The starting design is a 118-residue nanobody modelled against an antibiotic biosynthesis monooxygenase from Pseudomonas. All structures and binding effects described here, however plausible, are computed and have not been measured.

Target sequence: MSINAVSTLEIEWTKGIDAELAVGIRNSVAELQCLQGCHSYTLTESAGQSHRWLLSGYWLSEEAMDRHFASVAIEMLLISIGNSAAAVRFGSFSRRLGEQHGTR

Starting nanobody, numbered sequentially along the chain: QVQLVESGGGLVQAGGSLRLSCAASGSTSSIYFTGWYRQAPGKQRDFLAVIFSSGRILYADSVKGRFTISRDNAKNTAYLQMNSLKVEDTAVYYCAALAGGGILRYYWGQGTQVTVSS

A model of the two together, with the target as the first chain:
């Protein structure tokens, strides 16, 4: 199976994140990993600063990626983040099909 | 901030059609998608359809072929055309948008009732 789409959700916290919120976010990641067409879904922290987190989804299709943005899991995640964040931004990226070298 | 107002609900006989409208106001340029959901009494909210700002459209399998989502950008309004309505389509229909230039949030309308009678 190949990955054909990548989603990002970047969270910039206003202050340190408490243990209850951290558990809630880990639970949301686990739910997102189970969505149809999800190859993997990961949480990473910015190196050197713990106030910036990146959630990355790796999808088997653009349709699966698009569906996850409309999911209850994403809605619940955004509710959990609530007023704790200074910024919440998304990105979506599609696999670019291979290019032949030197040709049109 | 985005505000959403649904309209077009009502009573319709099975086999009939309705068109729902979702008018958006406020910071509408920050909308990533507008979508339609429904909830019948005692049931979970169901996803129906979404139109992304890019123009991409996604339907739930249960309504594919019967429902059509569309958008009029000049009016900041999304539409749900519902054909071949069935009694089981009876629910409160909600418009939602995912929006935000800095902080991504869901915004919800208040809902409009659709009742399909046999």
């Amino acid at each position: 199976m190949s990955i054909n789409a990548v989603s990002t959700l970047e969270i910039e916290w206003t202050k340190g994140i408490d243990a209850e919120l951290a558990v809630g976010i880990r639970n949301s990641v686990a739910e997102l990993q189970c969505l149809q067409g999800c190859h993997s879904y990961t949480l990473t922290e910015s190196a050197g600063q713990s106030h910036r987190w990146l959630l990355s989804g790796y999808w088997l299709s653009e349709e699966a990626m698009d569906r996850h943005f409309a999911s209850v899991a994403i809605e619940m995640l955004l509710i959990s983040i609530g007023n704790s964040a200074a910024a919440v931004r998304f990105g979506s990226f599609s696999r670019r099909l291979g290019e032949q070298h030197g040709t049109r | 901030q985005v505000q959403l107002v649904e309209s077009g609900g009502g009573l319709v006989q099975a086999g009939g059609s309705l068109r729902l409208s979702c008018a958006a106001s406020g910071s509408t340029s920050s909308i990533y998608f507008t979508g339609w959901y429904r909830q019948a009494p005692g049931k979970q909210r169901d996803f129906l359809a979404v139109i992304f700002s890019s123009g991409r459209i996604l339907y739930a399998d249960s309504v594919k072929g019967r429902f059509t989502i569309s958008r009029d950008n000049a009016k900041n309004t999304a539409y749900l055309q519902m054909n071949s309505l069935k009694v089981e389509d009876t629910a409160v229909y909600y418009c939602a948008a995912l929006a935000g230039g800095g902080i991504l949030r869901y915004y919800w309308g208040q809902g409009t009732q659709v009742t399909v009678s046999s």

The nanobody's CDR3 lies along a target strand, where G102 and L104 pair with the backbone of target V88. CDR1 rests on target F69, A70 and F90, while CDR2 reaches target E62, E63, D66 and R67. The framework also takes part, with R45 forming a salt bridge to target E75. Each variant mutates the binder and is compared with the baseline, the best design up to that point.

## Variant 1: F52Y

F52, in CDR2, packs against target D66. With tyrosine there, the design comes out far behind in the prediction, and no reliable pose emerges. The added hydroxyl may be hard to accommodate, although the contacts do not show why.

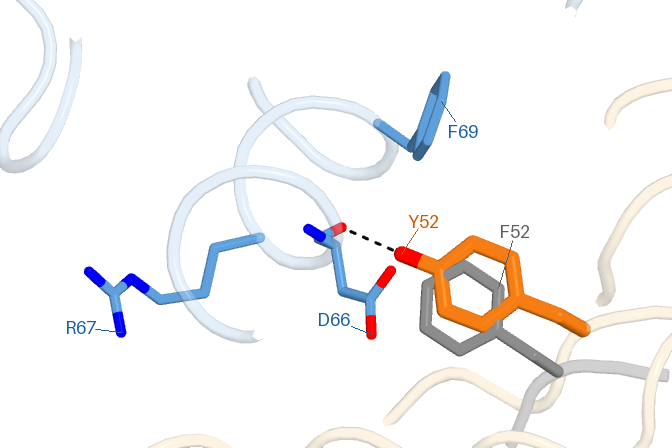
F52Y near target D66, R67 and F69, with the old side chain gray, the new one orange and target residues blue. The close-ups each come from a single predicted structure, whose polar contacts are dashed; some don't hold up in repeat predictions, and the text doesn't count them.

## Variant 2: Y32M/F52H

Y32 in CDR1 lies against target F69 and F90, and F52 against target D66. The double mutant comes out about level with the baseline and is not kept. M32 retains both aromatic partners, plausibly because methionine is flexible and hydrophobic, while H52 only grazes target F90 and S92.

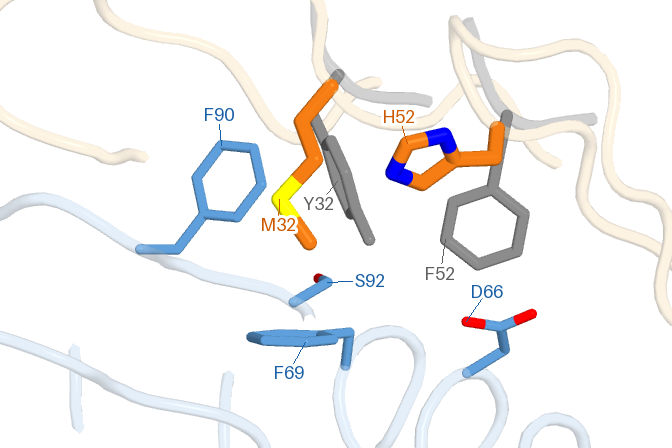
Y32M/F52H with target D66, F69, F90 and S92.

## Variant 3: Y106R

Y106, in CDR3, hydrogen-bonds to the backbone of target F69 and packs on target E75 and L78. Arginine puts the design far behind in the prediction, without a dependable pose. A positive charge near target E75 looks attractive, but apparently cannot replace the ring and its hydroxyl.

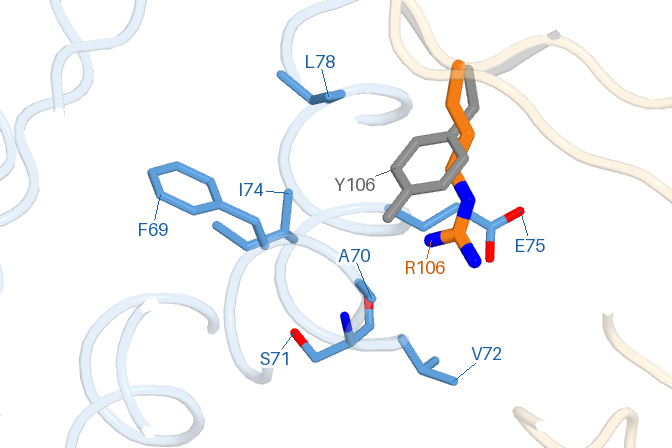
Y106R laid onto the baseline pose, near target F69, A70, E75 and L78.

## Variant 4: F52H

Histidine again replaces the phenylalanine that touches target D66, this time alone. The variant comes out far behind and has no convincing pose. Since tyrosine also fares badly, this position may prefer a nonpolar ring. The comparison with variant 2 suggests that Y32M offsets the cost of H52.

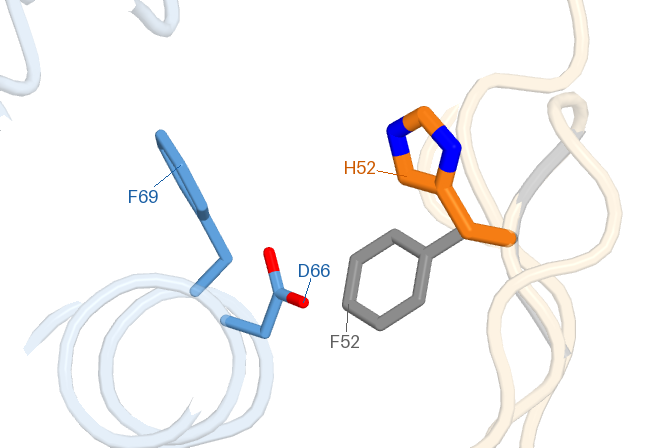
F52H laid onto the baseline pose, beside target D66 and F69.

## Variant 5: L58R/Y106S

L58 in CDR2 packs on target E63 and R67, while Y106 touches target F69, E75 and L78. In the prediction, the pair comes out plainly behind. The nanobody binds in a different pose, with R58 forming a salt bridge to target E75 and S106 hydrogen-bonding to the backbone of target G82. These polar contacts may not repay the lost packing, but the two mutations cannot be judged separately.

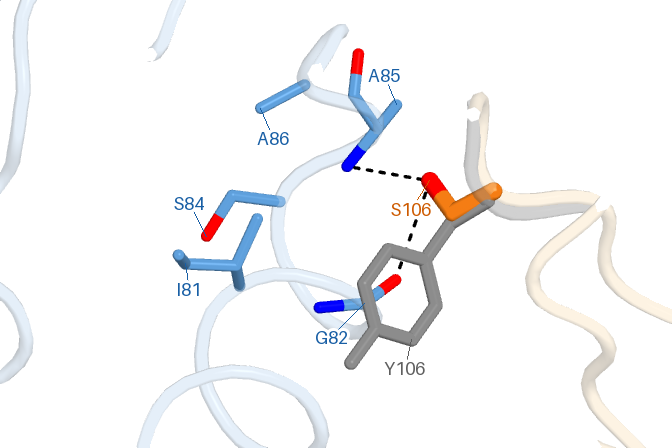
Y106S near target I81, G82, A85 and A86, with the old binder laid onto the new pose.

## Variant 6: Y106E

Glutamate replaces the tyrosine that rests on target E75 and L78 and bonds to the target F69 backbone. This design falls far behind in the prediction, and its placement is uncertain. Repulsion from target E75 could contribute, but arginine fares badly too, so losing the tyrosine is the simpler explanation.

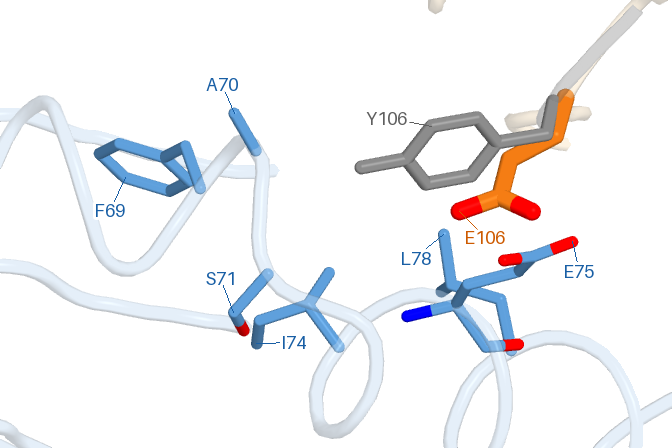
Y106E laid onto the baseline pose, near target F69, I74, E75 and L78.

## Variant 7: F52V/Y106Q

These mutations remove the ring on target D66 and the ring on target E75 and L78. Together they come out far behind, with no trustworthy pose. Both positions have already proved sensitive, so either loss could be responsible.

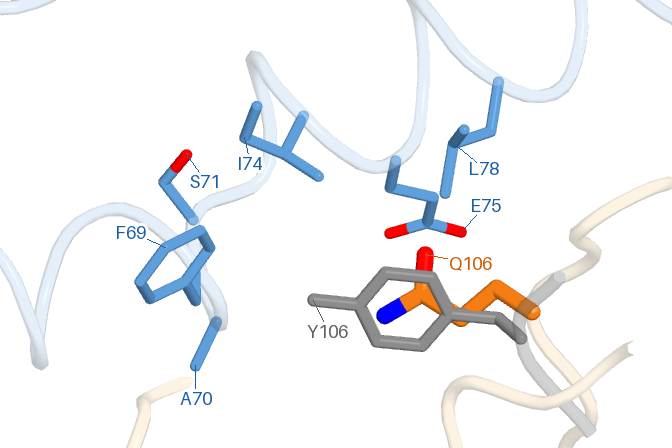
Y106Q with target F69, A70, E75 and L78.

## Variant 8: Y106L

Leucine offers a purely hydrophobic substitute for the tyrosine contacting target F69, E75 and L78. The prediction places it far behind and settles on no pose. Hydrophobicity alone seems insufficient, and the results at 106 point to a need for tyrosine's shape, its hydrogen bond, or both.

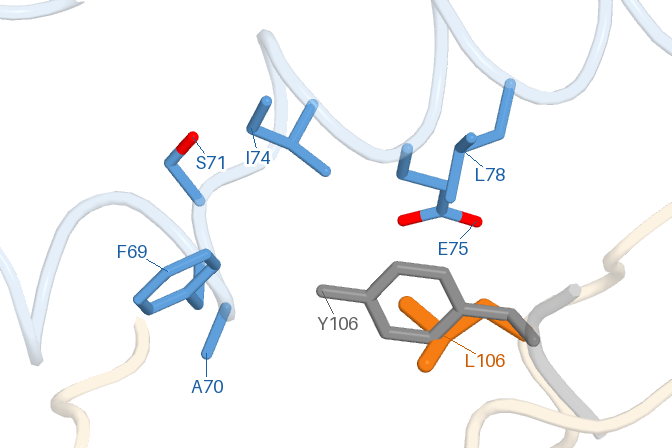
Y106L with target F69, I74, E75 and L78.

## Variant 9: Y32F/L104G

Y32 packs on target F69 and F90. L104, in CDR3, packs on target L78, V88 and F90 and pairs with the target V88 backbone. This variant comes out far ahead in the prediction and becomes the baseline, carrying both mutations forward.

The pose shifts. F32 has no consistent target contact, G104 only brushes target V88, and binder I103 loses its packing on target A86. These local losses do not explain the gain. Removing the hydroxyl or the leucine's bulk may let the whole nanobody settle more favorably, but neither mutation is tested alone.

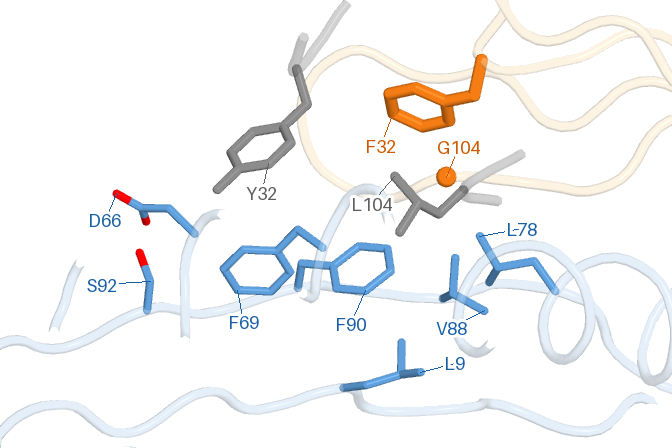
Y32F/L104G with target F69, L78, V88 and F90.

## Variant 10: G104K

The newly introduced G104 makes only slight contact with target V88. Lysine comes out plainly ahead in the prediction, and Y32F/L104K becomes the baseline.

The pose shifts again. K104 pairs with the target V88 backbone and packs on target F90, and binder F32 now reaches target L78. Lysine probably steadies the strand pairing better than flexible glycine while offering a hydrocarbon stem to the aromatic ring. The original leucine made these contacts too, so their value seems to depend on the surrounding pose.

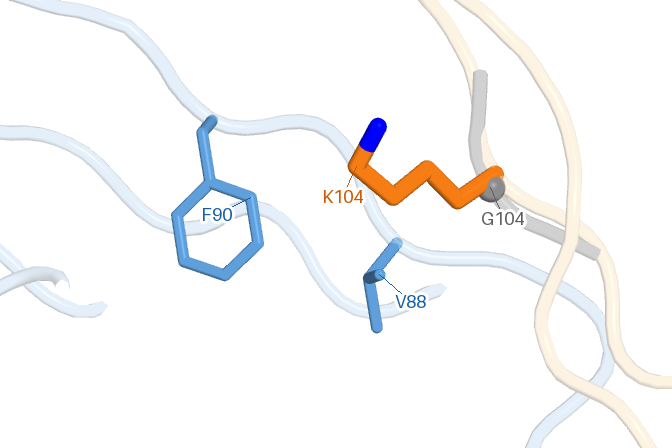
G104K with target V88 and F90.

## Variant 11: V50S/R56T

In the new baseline, CDR2 sits on the target's helical surface. V50 packs on target I79, and R56 forms a salt bridge with target E75 and a hydrogen bond to the target A70 backbone. Mutating both leaves the design far behind in the prediction, with no clear pose. Serine is probably a poor partner for isoleucine, and threonine lacks arginine's reach and charge, though their separate costs are unknown.

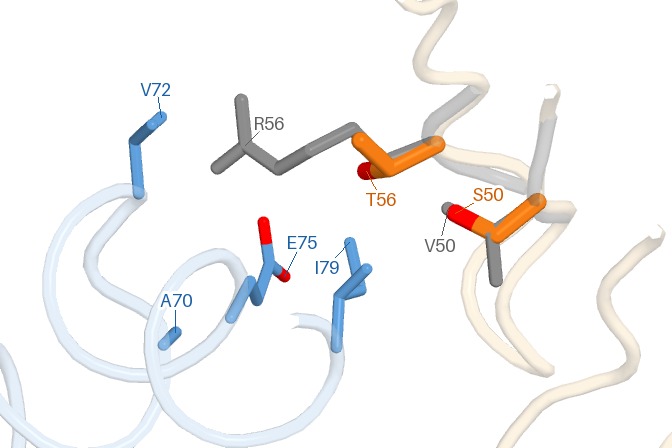
V50S/R56T laid onto the baseline pose, near target A70, V72, E75 and I79.

## Variant 12: R105K/Y106A

R105 in CDR3 packs on target A87. Y106 now lies against target G82 and A85, hydrogen-bonds to the target L78 backbone and pairs backbone to backbone with target A86. The variant comes out far behind, lacking a reliable pose. Losing the tyrosine is a likely cause, since it bridges helix and strand, but R105K may contribute.

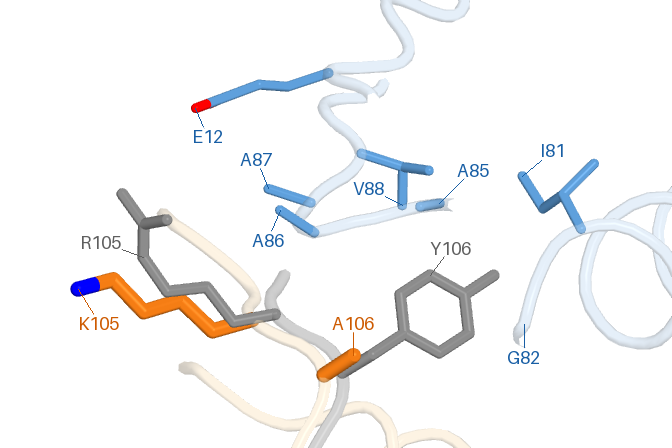
R105K/Y106A laid onto the baseline pose, near target G82, A85, A86 and A87.

## Variant 13: G102R

G102, in CDR3, lightly touches target V88, R89 and F90. With arginine, the design comes out far behind in the prediction. It adopts another pose, where R102 hydrogen-bonds to the target A86 backbone and pairs with that of target V88. The loop may need glycine's small size or flexibility, and nearby target R89 could disfavor another positive charge.

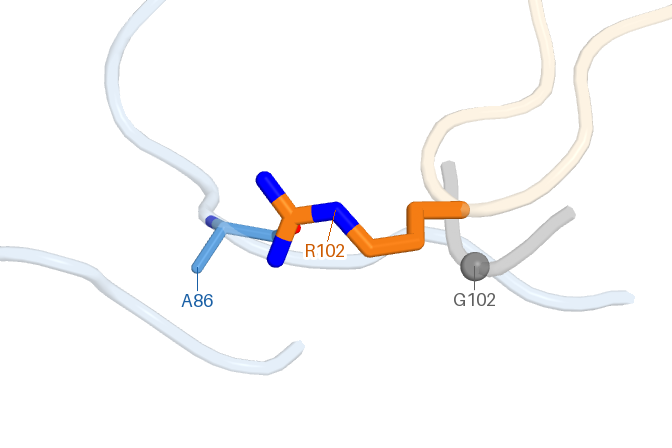
G102R near target A86, with the old binder laid onto the new pose.

## Variant 14: L98M/R105H

L98 in CDR3 packs between target L78 and V88, and R105 rests on target A87. Far behind is where the prediction puts this pair, and no dependable pose is found. Methionine may fit the hydrophobic patch less well, or histidine may lack arginine's reach.

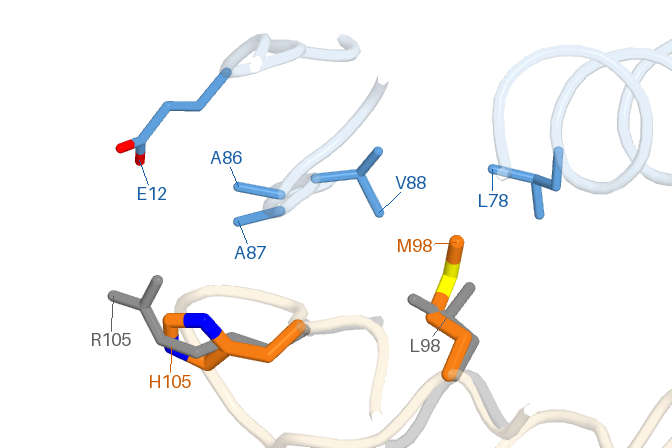
L98M/R105H laid onto the baseline pose, near target L78, A86, A87 and V88.

## Variant 15: L98V

Here only the leucine touching target L78 and V88 changes. Valine comes out far behind, and the nanobody moves to a different pose with V98 on target F90. Valine is shorter and branches closer to the backbone, so this patch appears to need leucine's particular shape as well as its hydrophobicity.

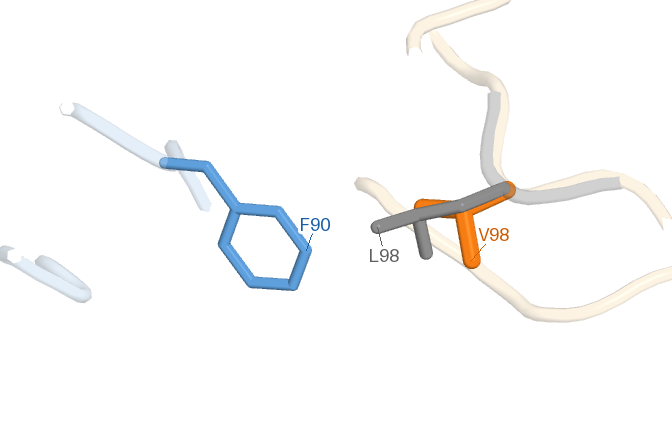
L98V near target F90, with the old binder laid onto the new pose.

## Variant 16: R56I

Isoleucine replaces the arginine that engages target E75 and the target A70 backbone. The design ends up far behind in the prediction. In its altered pose, I56 merely skims target D66. Like threonine, isoleucine cannot form the salt bridge, and this single mutation supports the idea that R56 anchors CDR2.

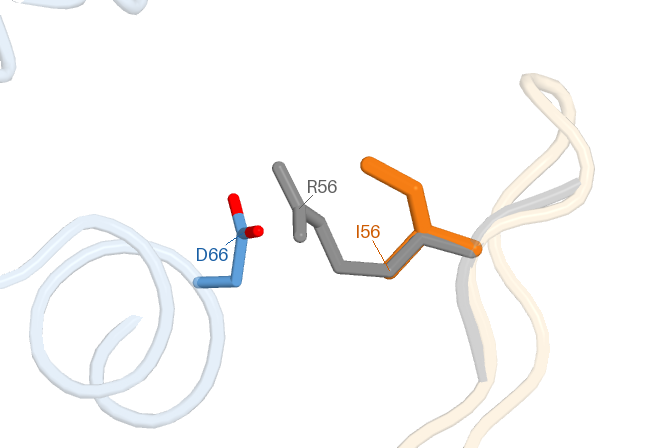
R56I near target D66, with the old binder laid onto the new pose.

## Variant 17: F33L/R105K

F33 in CDR1 packs on target L78, and R105 on target A87. These conservative substitutions come out far behind in the prediction. The pose changes, leaving L33 on target F69 and K105 in faint contact with target L78 and N83. Reduced packing at either site could be responsible. Every variant that changes R105 fares badly, but none changes it alone.

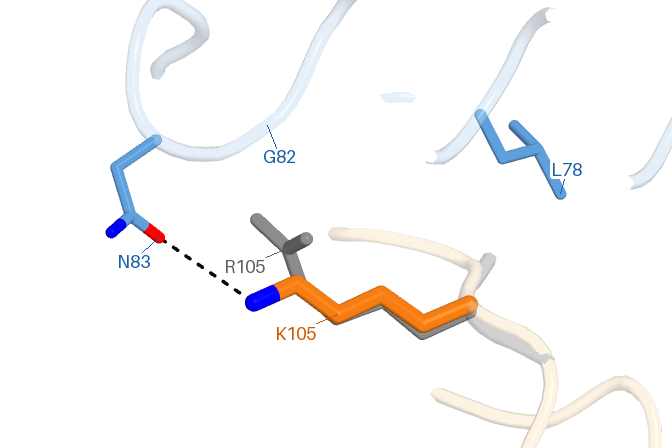
R105K near target L78, G82 and N83, with the old binder laid onto the new pose.

## The resulting design

The best design is variant 10, which differs from the start by Y32F/L104K. It comes out far ahead of the starting nanobody in the prediction, and its interface is modelled with confidence.

Final sequence: QVQLVESGGGLVQAGGSLRLSCAASGSTSSIFFTGWYRQAPGKQRDFLAVIFSSGRILYADSVKGRFTISRDNAKNTAYLQMNSLKVEDTAVYYCAALAGGGIKRYYWGQGTQVTVSS

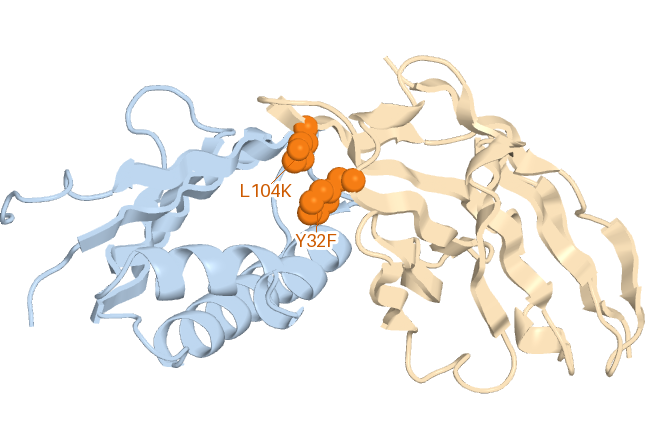
The whole final complex, with the target pale blue, the binder pale orange and the side chains that differ from the start as orange spheres.

The predictions favor a binder that covers the target helix around E75, L78 and I79 while pairing with the strand at A86 and V88. Binder F32, F33 and L98 gather around target L78, and binder F47, V50, F52 and L58 around target I79, giving both a hydrophobic cover. The framework adds hydrogen bonds from Y37 to the target I79 backbone and from R45 to target N83.

On the binder, single mutations in the final pose support arginine at 56 for target E75, leucine at 98 between target L78 and V88, and glycine at 102. At 104, lysine is favored over glycine, pairing with the strand and packing on target F90. Tyrosine at 106 and phenylalanine at 52 are also preferred, though their single mutations were tested only in the starting pose. The case for F32, F33, V50 and R105 rests on combined mutations and is less certain.

The predictions argue against removing the ring at 106, adding polarity at 52, shortening 98, losing the charge at 56 or placing a bulky cation at 102. A new salt bridge or hydrogen bond is no sign of improvement by itself, because the whole pose can change with it.